# Reading a minibinder's interface with shikimate kinase

The surface in front of us belongs to shikimate kinase from Eubacteriales. It is a patchwork of helices and loops, mixing greasy side chains with charged ones, and a 70-residue helical minibinder lies across it. Every structure and binding change we discuss is a computer's prediction rather than an experimental observation.

Here is the target: MNRHIFLIGFMGTGKSTVARELARLSGTDVCEMDEQIEADNGMSIKEIFSRYGEPRFRELETEMCRRFAELPPAVVSCGGGVAMRPENVALLKASGIVVLLKAAPETVYERVKDSDTRPLLNGQMRVDAIRDLMEQRRAAYESACDLAVDTDGKTPEEIAREILSEADGQPAKDA

Here is the starting binder: GKSFAELLMDYIFESFKDEIGEAKSEKELKELVEEFFAEAQKEGVTEEEKEENYDEIVKRFKDYWKEKRQ

Predicted starting complex, target first:
């Protein structure tokens, strides 16, 4: 693997699970972007918001996006807000392949209702609410990605193999 | 219709209900409110949107907490 693979997508599309499978299949490391930002700053994201505010966290996200140009190729699970800023998208595309994980609202609901953590999608939110949230973000995600992969009805391994196959077909990008 | 921030906060509130109901003090409840907004802000809710909704979210947390203690 000679370029980063950046996973973007709505919460509950399985970014972290697919990232782990991609890393396993390609023999690379996983970077959870939010966890890396916490590690680099020695504090939780909650503490960053409390001490410095949300605009500071967005600056740290952008700096993280910039740093990938200097790091060995990895599979990166991007934070939920990363793809909403064009500056971030441009930085990610310069150092790797941005992959959108797509899922139907019904699929997202099924994946999050059984979660044993407190993900943003855990709860009794109806499919219609998930659809509305996803629609509000659709154009930004579609504009941001180099390729998109449908995840409905597929295993994490199937999704990961599809991503690796599609990524091999992507031309190298000028710096 | 509701903004992305309003839809997201309604959704996140549902995932916090168990912890709200188990809170042992107003201090714990306040800490949960801060965790709630941290999760929302990770997804792109701005500081302005947090400020605009803060009192309503605190009220929803307190109301649910009172409901579960009775």

The binder's first helix rests Phe4, Leu7, Leu8 and Tyr11 against the target's Leu133. Its second helix covers the target's Ile45, Lys46 and Phe49, and glutamates from both helices form salt bridges with the target's Arg118.

Mutations always refer to the binder. We compare each mutant with the reference, the best design up to that point, beginning with the starting binder.

## 1. Ile12Val + Glu31Lys

The interface after Ile12Val + Glu31Lys is plausibly less stable. In the reference, Ile12 leans on the target's Leu120, while Glu31 just grazes the target's Lys46. Valine may shorten the hydrophobic reach, and lysine may bring like charges together, but the mutant has no reliable placement in which to check either idea. We keep the starting design.

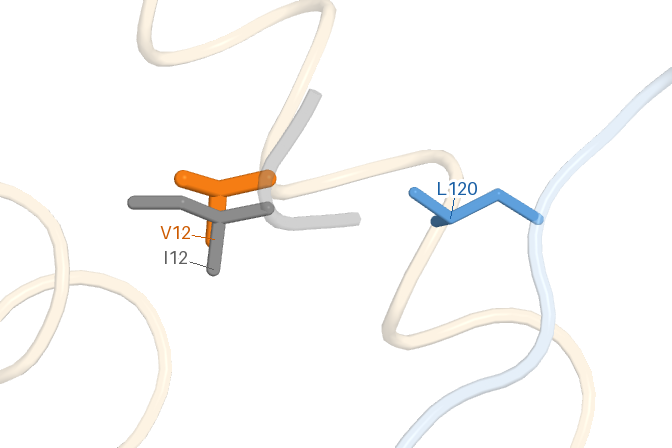
Ile12Val beside the target's Leu120, with the old side chain gray, the new one orange and target residues blue. Each close-up shows one of several predicted models, with close polar atoms joined by dashes; a bond that most other predictions lack is treated as absent in the text.

## 2. Glu39Leu + Val45Met

The modeled complex suggests that Glu39Leu + Val45Met loosens binding. Glu39 pairs with the target's Arg118 and touches its Leu120, whereas the binder's Val45 hardly reaches the target. Leucine cannot make that salt bridge, which is one possible cost, although the mutant's pose is too uncertain to read. The reference stays.

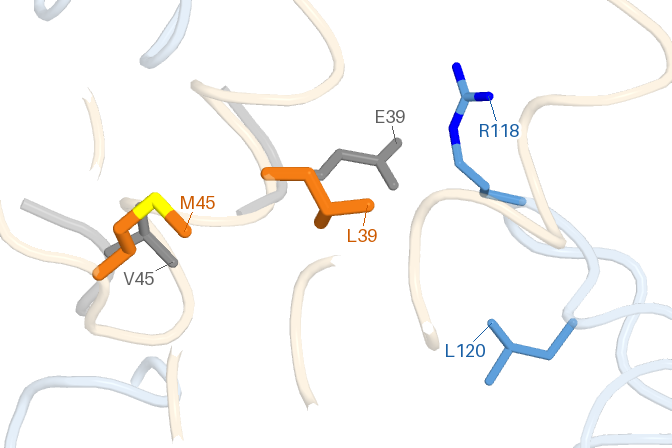
Glu39Leu + Val45Met with the target's Arg118 and Leu120.

## 3. Ile12Tyr + Gln41Met

We build Ile12Tyr + Gln41Met from the reference, and it is predicted to be the stronger binder. The pose shifts, and position 12 trades the target's Leu120 for its Met11. Met41 keeps glutamine's contacts with the target's Phe49 and Glu54, along with the backbone hydrogen bond to Arg58.

A greasier side chain probably suits the Phe49 ring, though either mutation could be responsible. The gain comes despite lost contacts, including the salt bridge from the binder's Glu35 to the target's Arg118. This mutant becomes the reference.

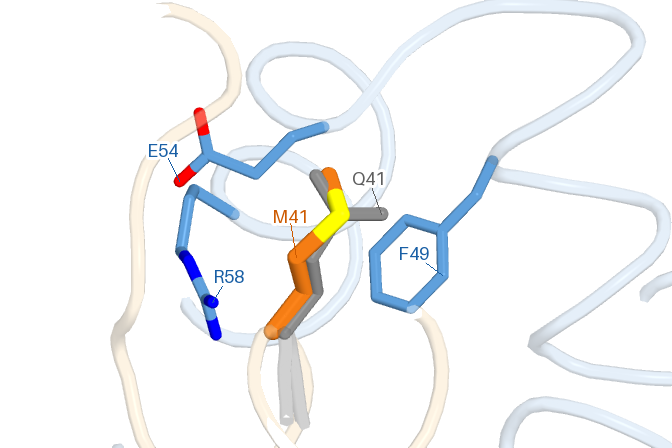
Gln41Met with the target's Phe49, Glu54 and Arg58.

## 4. Lys17Ile + Glu43Asn

In terms of binding, Lys17Ile + Glu43Asn presumably makes the binder far inferior to the reference. Ile17 finds a new contact with the target's Leu120. But Glu43, on the second helix, sits against the target's Gly80 and bonds through its backbone to Arg137, and asparagine exchanges both for a contact with the target's Met11. The binder's Lys2 also loses its hydrogen bond to the target's Gln136. Those losses may outweigh the added packing, and we keep neither mutation.

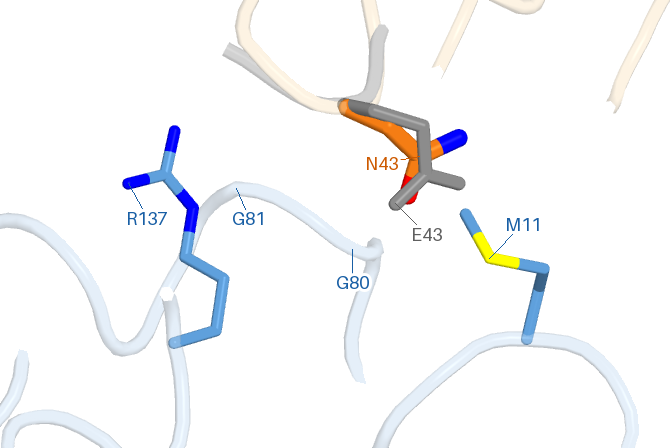
Glu43Asn with the target's Met11, Gly80, Gly81 and Arg137.

## 5. Met41Asp + Glu43Arg

After Met41Asp + Glu43Arg, the interface is plausibly much less stable. The mutant cannot be placed with confidence, so we reason from the reference. Aspartate would put a negative charge beside the target's Phe49 and Glu54, and arginine a positive one near its Arg137. Either could be costly, and the reference stands.

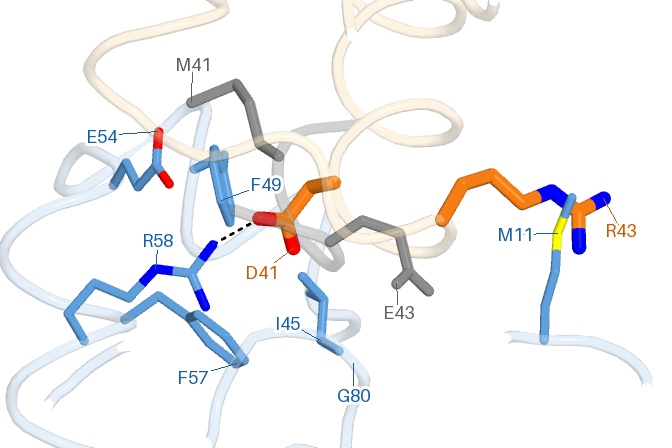
Met41Asp + Glu43Arg with target residues including Phe49, Glu54, Arg58 and Gly80.

## 6. Ala38Asp + Glu47Lys

The model suggests that Ala38Asp + Glu47Lys leaves binding about unchanged. Asp38 retains alanine's contact with the target's Phe49 but not Lys46. On the third helix, Lys47 gives up glutamate's hydrogen bond to the backbone of the target's Glu54, keeps the one from its own backbone, and touches Pro55. Perhaps this charge reversal is tolerated because a backbone bond needs no particular side chain. The reference stays.

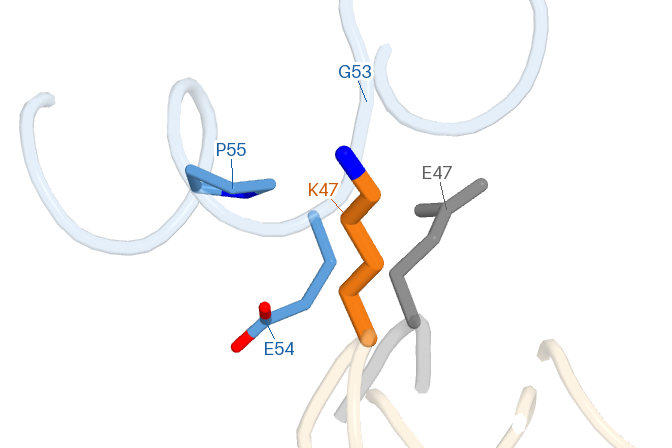
Glu47Lys with the target's Gly53, Glu54 and Pro55.

## 7. Tyr11Ile + Lys42Leu

Built from the reference, Tyr11Ile + Lys42Leu is the weaker binder by prediction. Tyr11 spans the target's Met11, Arg126, Ile130 and Leu133, while isoleucine reaches only Ala129 and Leu133. Leu42 stays against the target's Ile45 and swaps Phe49 for Phe57, but loses lysine's backbone bond with Gly81. Both new side chains are hydrophobic, so we might infer that shape matters as well. Neither is kept.

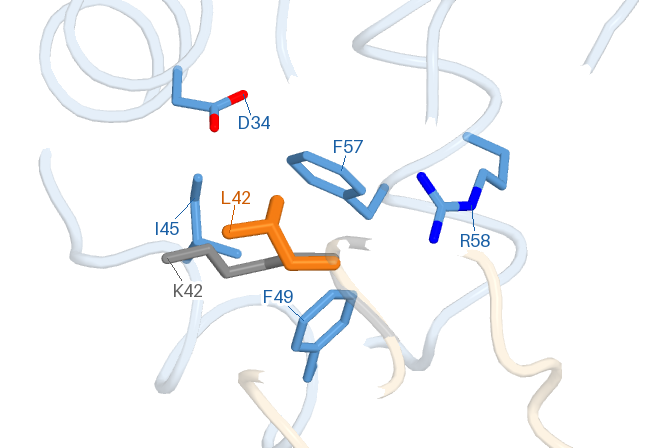
Lys42Leu with the target's Asp34, Ile45, Phe49, Phe57 and Arg58.

## 8. Phe4Tyr + Glu43Asp

As far as binding goes, Phe4Tyr + Glu43Asp presumably falls far below the reference. Tyr4 touches the same target residues as phenylalanine: Leu133, Gln136 and Arg137. Asp43 keeps its charge but is one carbon shorter, and it only brushes the target's Gly80, Met11 and Arg137, without the backbone bond. Reach may therefore matter at 43, although the new hydroxyl at 4 could contribute. We discard both.

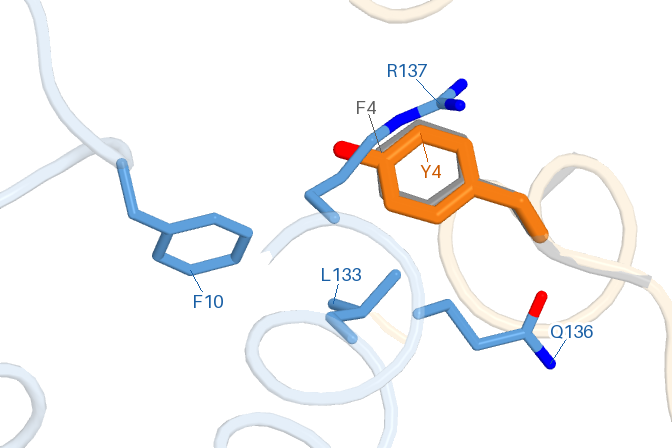
Phe4Tyr with the target's Phe10, Leu133, Gln136 and Arg137.

## 9. Leu7Pro + Glu43Arg

The interface with Leu7Pro + Glu43Arg is plausibly far less stable. Leu7 lies along the target's Asp132, Leu133 and Gln136, and proline would likely shrink that contact and distort the first helix. Arginine again reverses the charge near the target's Arg137. No dependable pose emerges to separate these effects, and the reference holds.

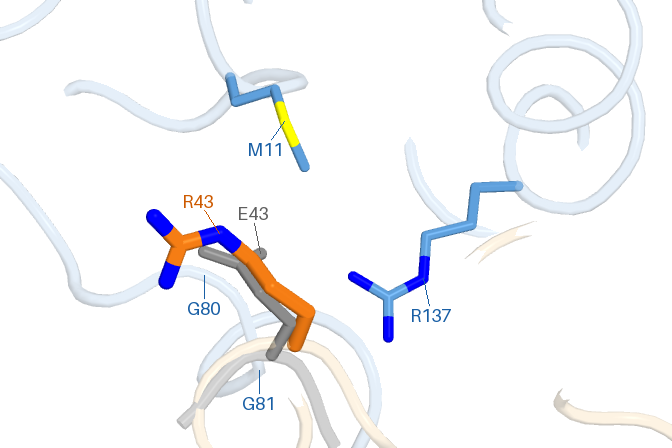
Glu43Arg, laid onto the reference pose, with the target's Met11, Gly80, Gly81 and Arg137.

## 10. Tyr11Pro + Gly44Asn

Modeling suggests that Tyr11Pro + Gly44Asn greatly loosens binding, and leaves the binder's position unresolved. Proline removes the ring that contacts the target's Met11, Ile130 and Leu133, and it cannot donate a helical hydrogen bond. Gly44, in the loop after the second helix, skims the target's Arg58 and Arg137, where a side chain might be hard to accommodate. We keep the reference.

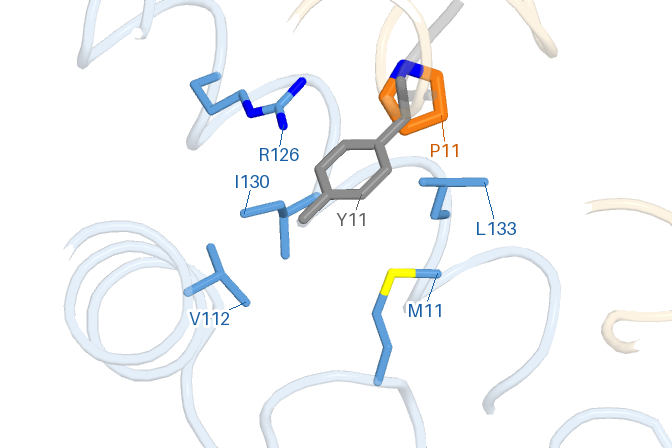
Tyr11Pro, laid onto the reference pose, with the target's Met11, Val112, Arg126, Ile130 and Leu133.

## 11. Ala38Phe + Glu43Asp

The Ala38Phe + Glu43Asp mutant, made from the reference, is expected to be much the weaker binder. Ala38 fits against the target's Lys46 and Phe49, and although aspartate seems tolerable there, a ring may be too bulky. Asp43 again shortens the reach toward the target's Gly80. With no trustworthy pose, these remain inferences. Neither mutation goes forward.

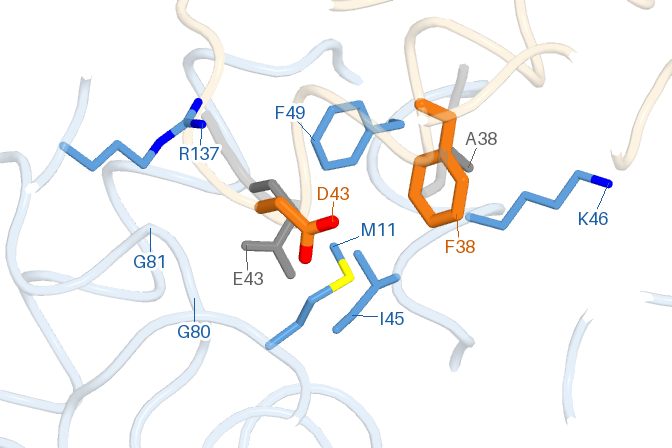
Ala38Phe + Glu43Asp with target residues including Lys46, Phe49, Gly80 and Arg137.

## 12. Glu19Ala + Gly44Asp

For binding, Glu19Ala + Gly44Asp is presumably far inferior to the reference. Glu19 has no steady target partner in this reference, Gly44 makes only glancing contact, and the mutant finds no clear pose, so contacts explain little. Glycine can adopt backbone angles that other residues resist, and the binder's loop may need them. The reference stays.

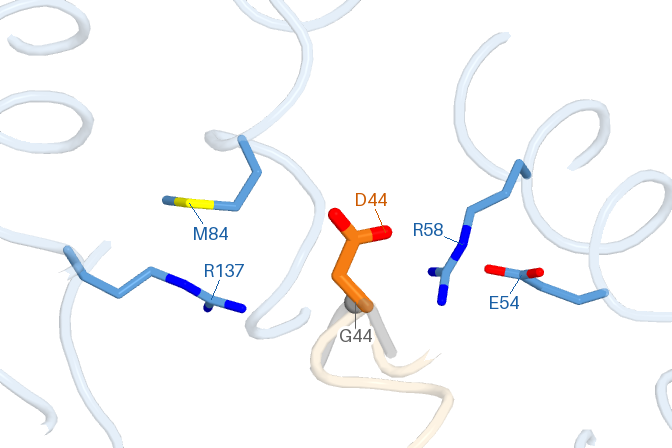
Gly44Asp with the target's Glu54, Arg58, Met84 and Arg137.

## 13. Tyr11Phe + Ser15Met

With Tyr11Phe + Ser15Met, the interface is plausibly more stable. Phe11 keeps the target's Met11, Ile130 and Leu133, lets go of Arg126, and adds Val112 and Met125. Those nonpolar surroundings should suit a ring without a hydroxyl.

Where Ser15 scarcely meets the target, methionine reaches its Val112 and Arg118. The binder's Glu14 also gains a hydrogen bond to the backbone of the target's Gln124. We cannot divide the credit, and we carry both mutations into the new reference.

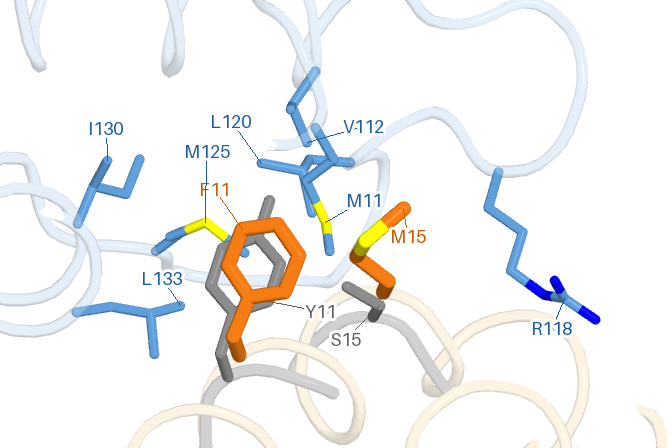
Tyr11Phe + Ser15Met with target residues including Met11, Val112, Arg118, Met125, Ile130 and Leu133.

## 14. Met41Glu + Gly44Trp

The modeled complex suggests that Met41Glu + Gly44Trp loosens binding sharply. Glu41 keeps methionine's neighbors, but now sets a negative charge against the target's Phe49 and Glu54. Trp44 adds contacts with the target's Arg58, Gly81, Met84 and Arg85, while the binder's Glu14 and Asp18 lose hydrogen bonds to the target. An ill-placed charge or a strained loop may outweigh the extra surface. We keep neither.

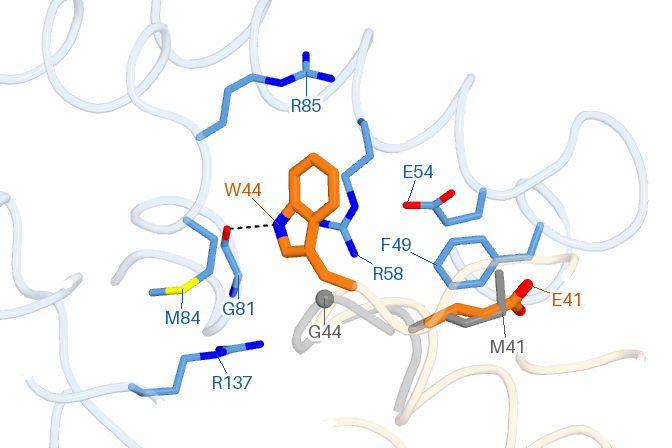
Met41Glu + Gly44Trp with target residues including Phe49, Glu54, Arg58, Gly81, Met84 and Arg85.

## 15. Phe11Tyr + Glu19Ala

Starting from the reference, Phe11Tyr + Glu19Ala gives a far weaker predicted binder. Tyrosine keeps the same target neighbors, so its hydroxyl would sit among nonpolar side chains. Glu19 forms a salt bridge with the target's Arg118 in this reference, and alanine removes it. The binder's Met15 loses that arginine too. Both mutations may hurt, though the bridge cannot account for mutant 12, whose reference lacks it. The reference holds.

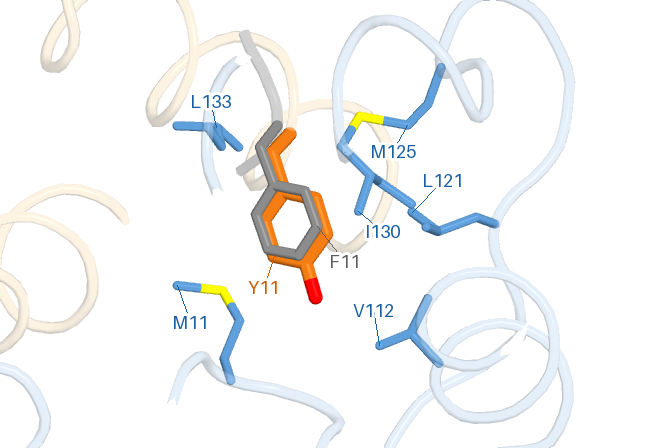
Phe11Tyr with the target's Met11, Val112, Leu121, Met125, Ile130 and Leu133.

## 16. Glu31Asp + Lys50Met

In binding terms, Glu31Asp + Lys50Met presumably makes the binder superior to the reference. Position 31 only grazes the target's Lys46, before and after. Lys50, on the third helix, has no lasting target contact, but methionine settles against the target's Phe49 and Glu54.

The binder's Phe37 also joins the target's Phe49, and Met41 reaches its Phe57, although some first-helix contacts slip away. A fuller hydrophobic cluster is the likely explanation, even if Met50 is never tested alone. This mutant becomes the reference.

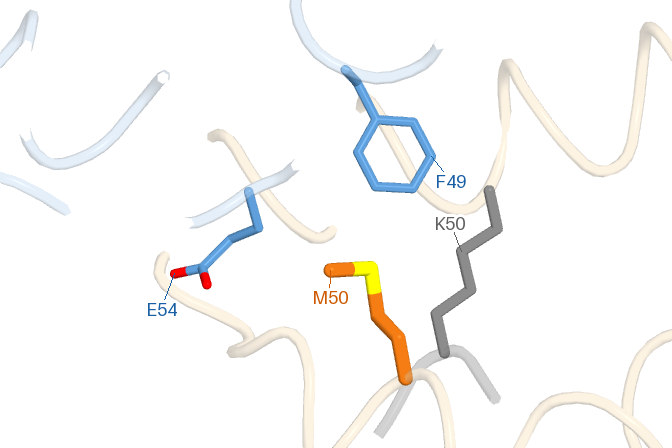
Lys50Met with the target's Phe49 and Glu54.

## 17. Phe11Leu + Glu14Val

The interface after Phe11Leu + Glu14Val is plausibly as stable as before. Leu11 retains the target's Met11 and Ile130, loses Leu133, and picks up Leu120 and Met125. Val14 leaves the target's Arg126 for Leu120, Gln124 and Met125. A ring at 11 thus seems dispensable, at least with valine adding packing nearby. We keep the reference.

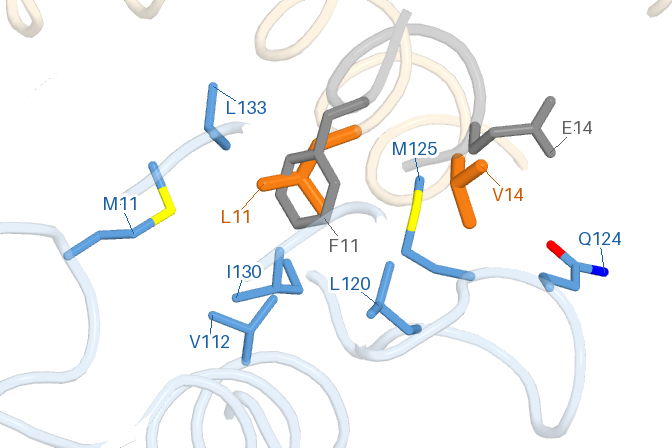
Phe11Leu + Glu14Val with target residues including Met11, Leu120, Gln124, Met125 and Ile130.

## 18. Leu7Phe + Val45Thr

The model suggests that Leu7Phe + Val45Thr loosens binding considerably. Phe7 still meets the target's Asp132, Leu133 and Gln136, and Thr45 preserves the loop's backbone bond to the target's Arg58. The binder's Lys2 loses its bond to that Gln136, perhaps because the ring crowds it, but the contacts do not explain so large a drop. Neither mutation is kept.

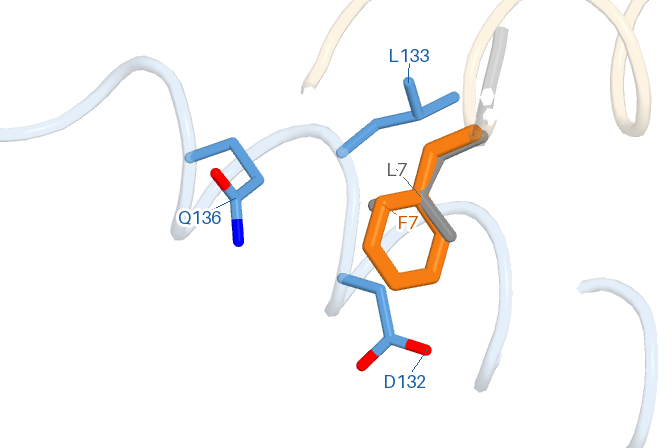
Leu7Phe with the target's Asp132, Leu133 and Gln136.

## What this target asks of a binder

The best design is mutant 16, predicted to bind far better than the start. It carries Tyr11Phe + Ile12Tyr + Ser15Met + Glu31Asp + Gln41Met + Lys50Met.

Here is its sequence: GKSFAELLMDFYFEMFKDEIGEAKSEKELKDLVEEFFAEAMKEGVTEEEMEENYDEIVKRFKDYWKEKRQ

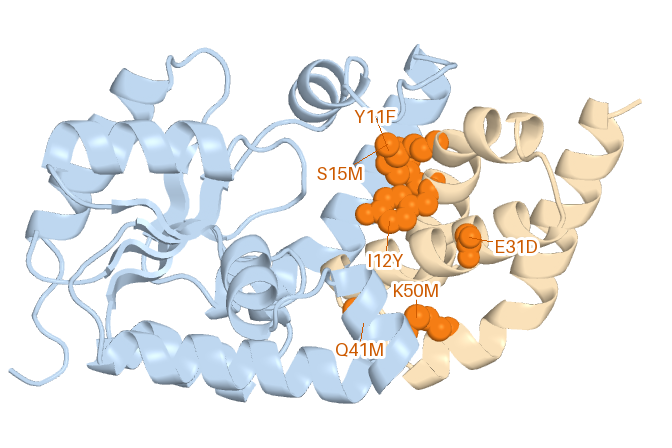
The final complex, with the target pale blue, the binder pale orange and side chains that differ from the start as orange spheres.

Because the mutations come in pairs, our lessons about individual positions are inferences. The predictions favor two hydrophobic anchors. On the first helix, Phe4, Leu7, Leu8 and Phe11 cover the target's Leu133, with Phe11 and Tyr12 reaching its Met11. Position 11 seems to want phenylalanine, or leucine alongside Val14. Across the site, Phe37, a small residue at 38, and methionines at 41 and 50 gather around the target's Phe49.

Between these anchors, the predictions favor surrounding the target's Arg118 with packing from Met15 and Phe16 and negative charge from Glu19 and Glu35. They also favor leaving the binder's Lys42, Glu43, Gly44 and Val45 intact, a stretch whose backbone bonds to the target's Gly81, Arg137 and Arg58.

What they disfavor is proline in the first helix, an acid at 41, a shorter or positive side chain at 43, and any of the tested replacements for glycine at 44.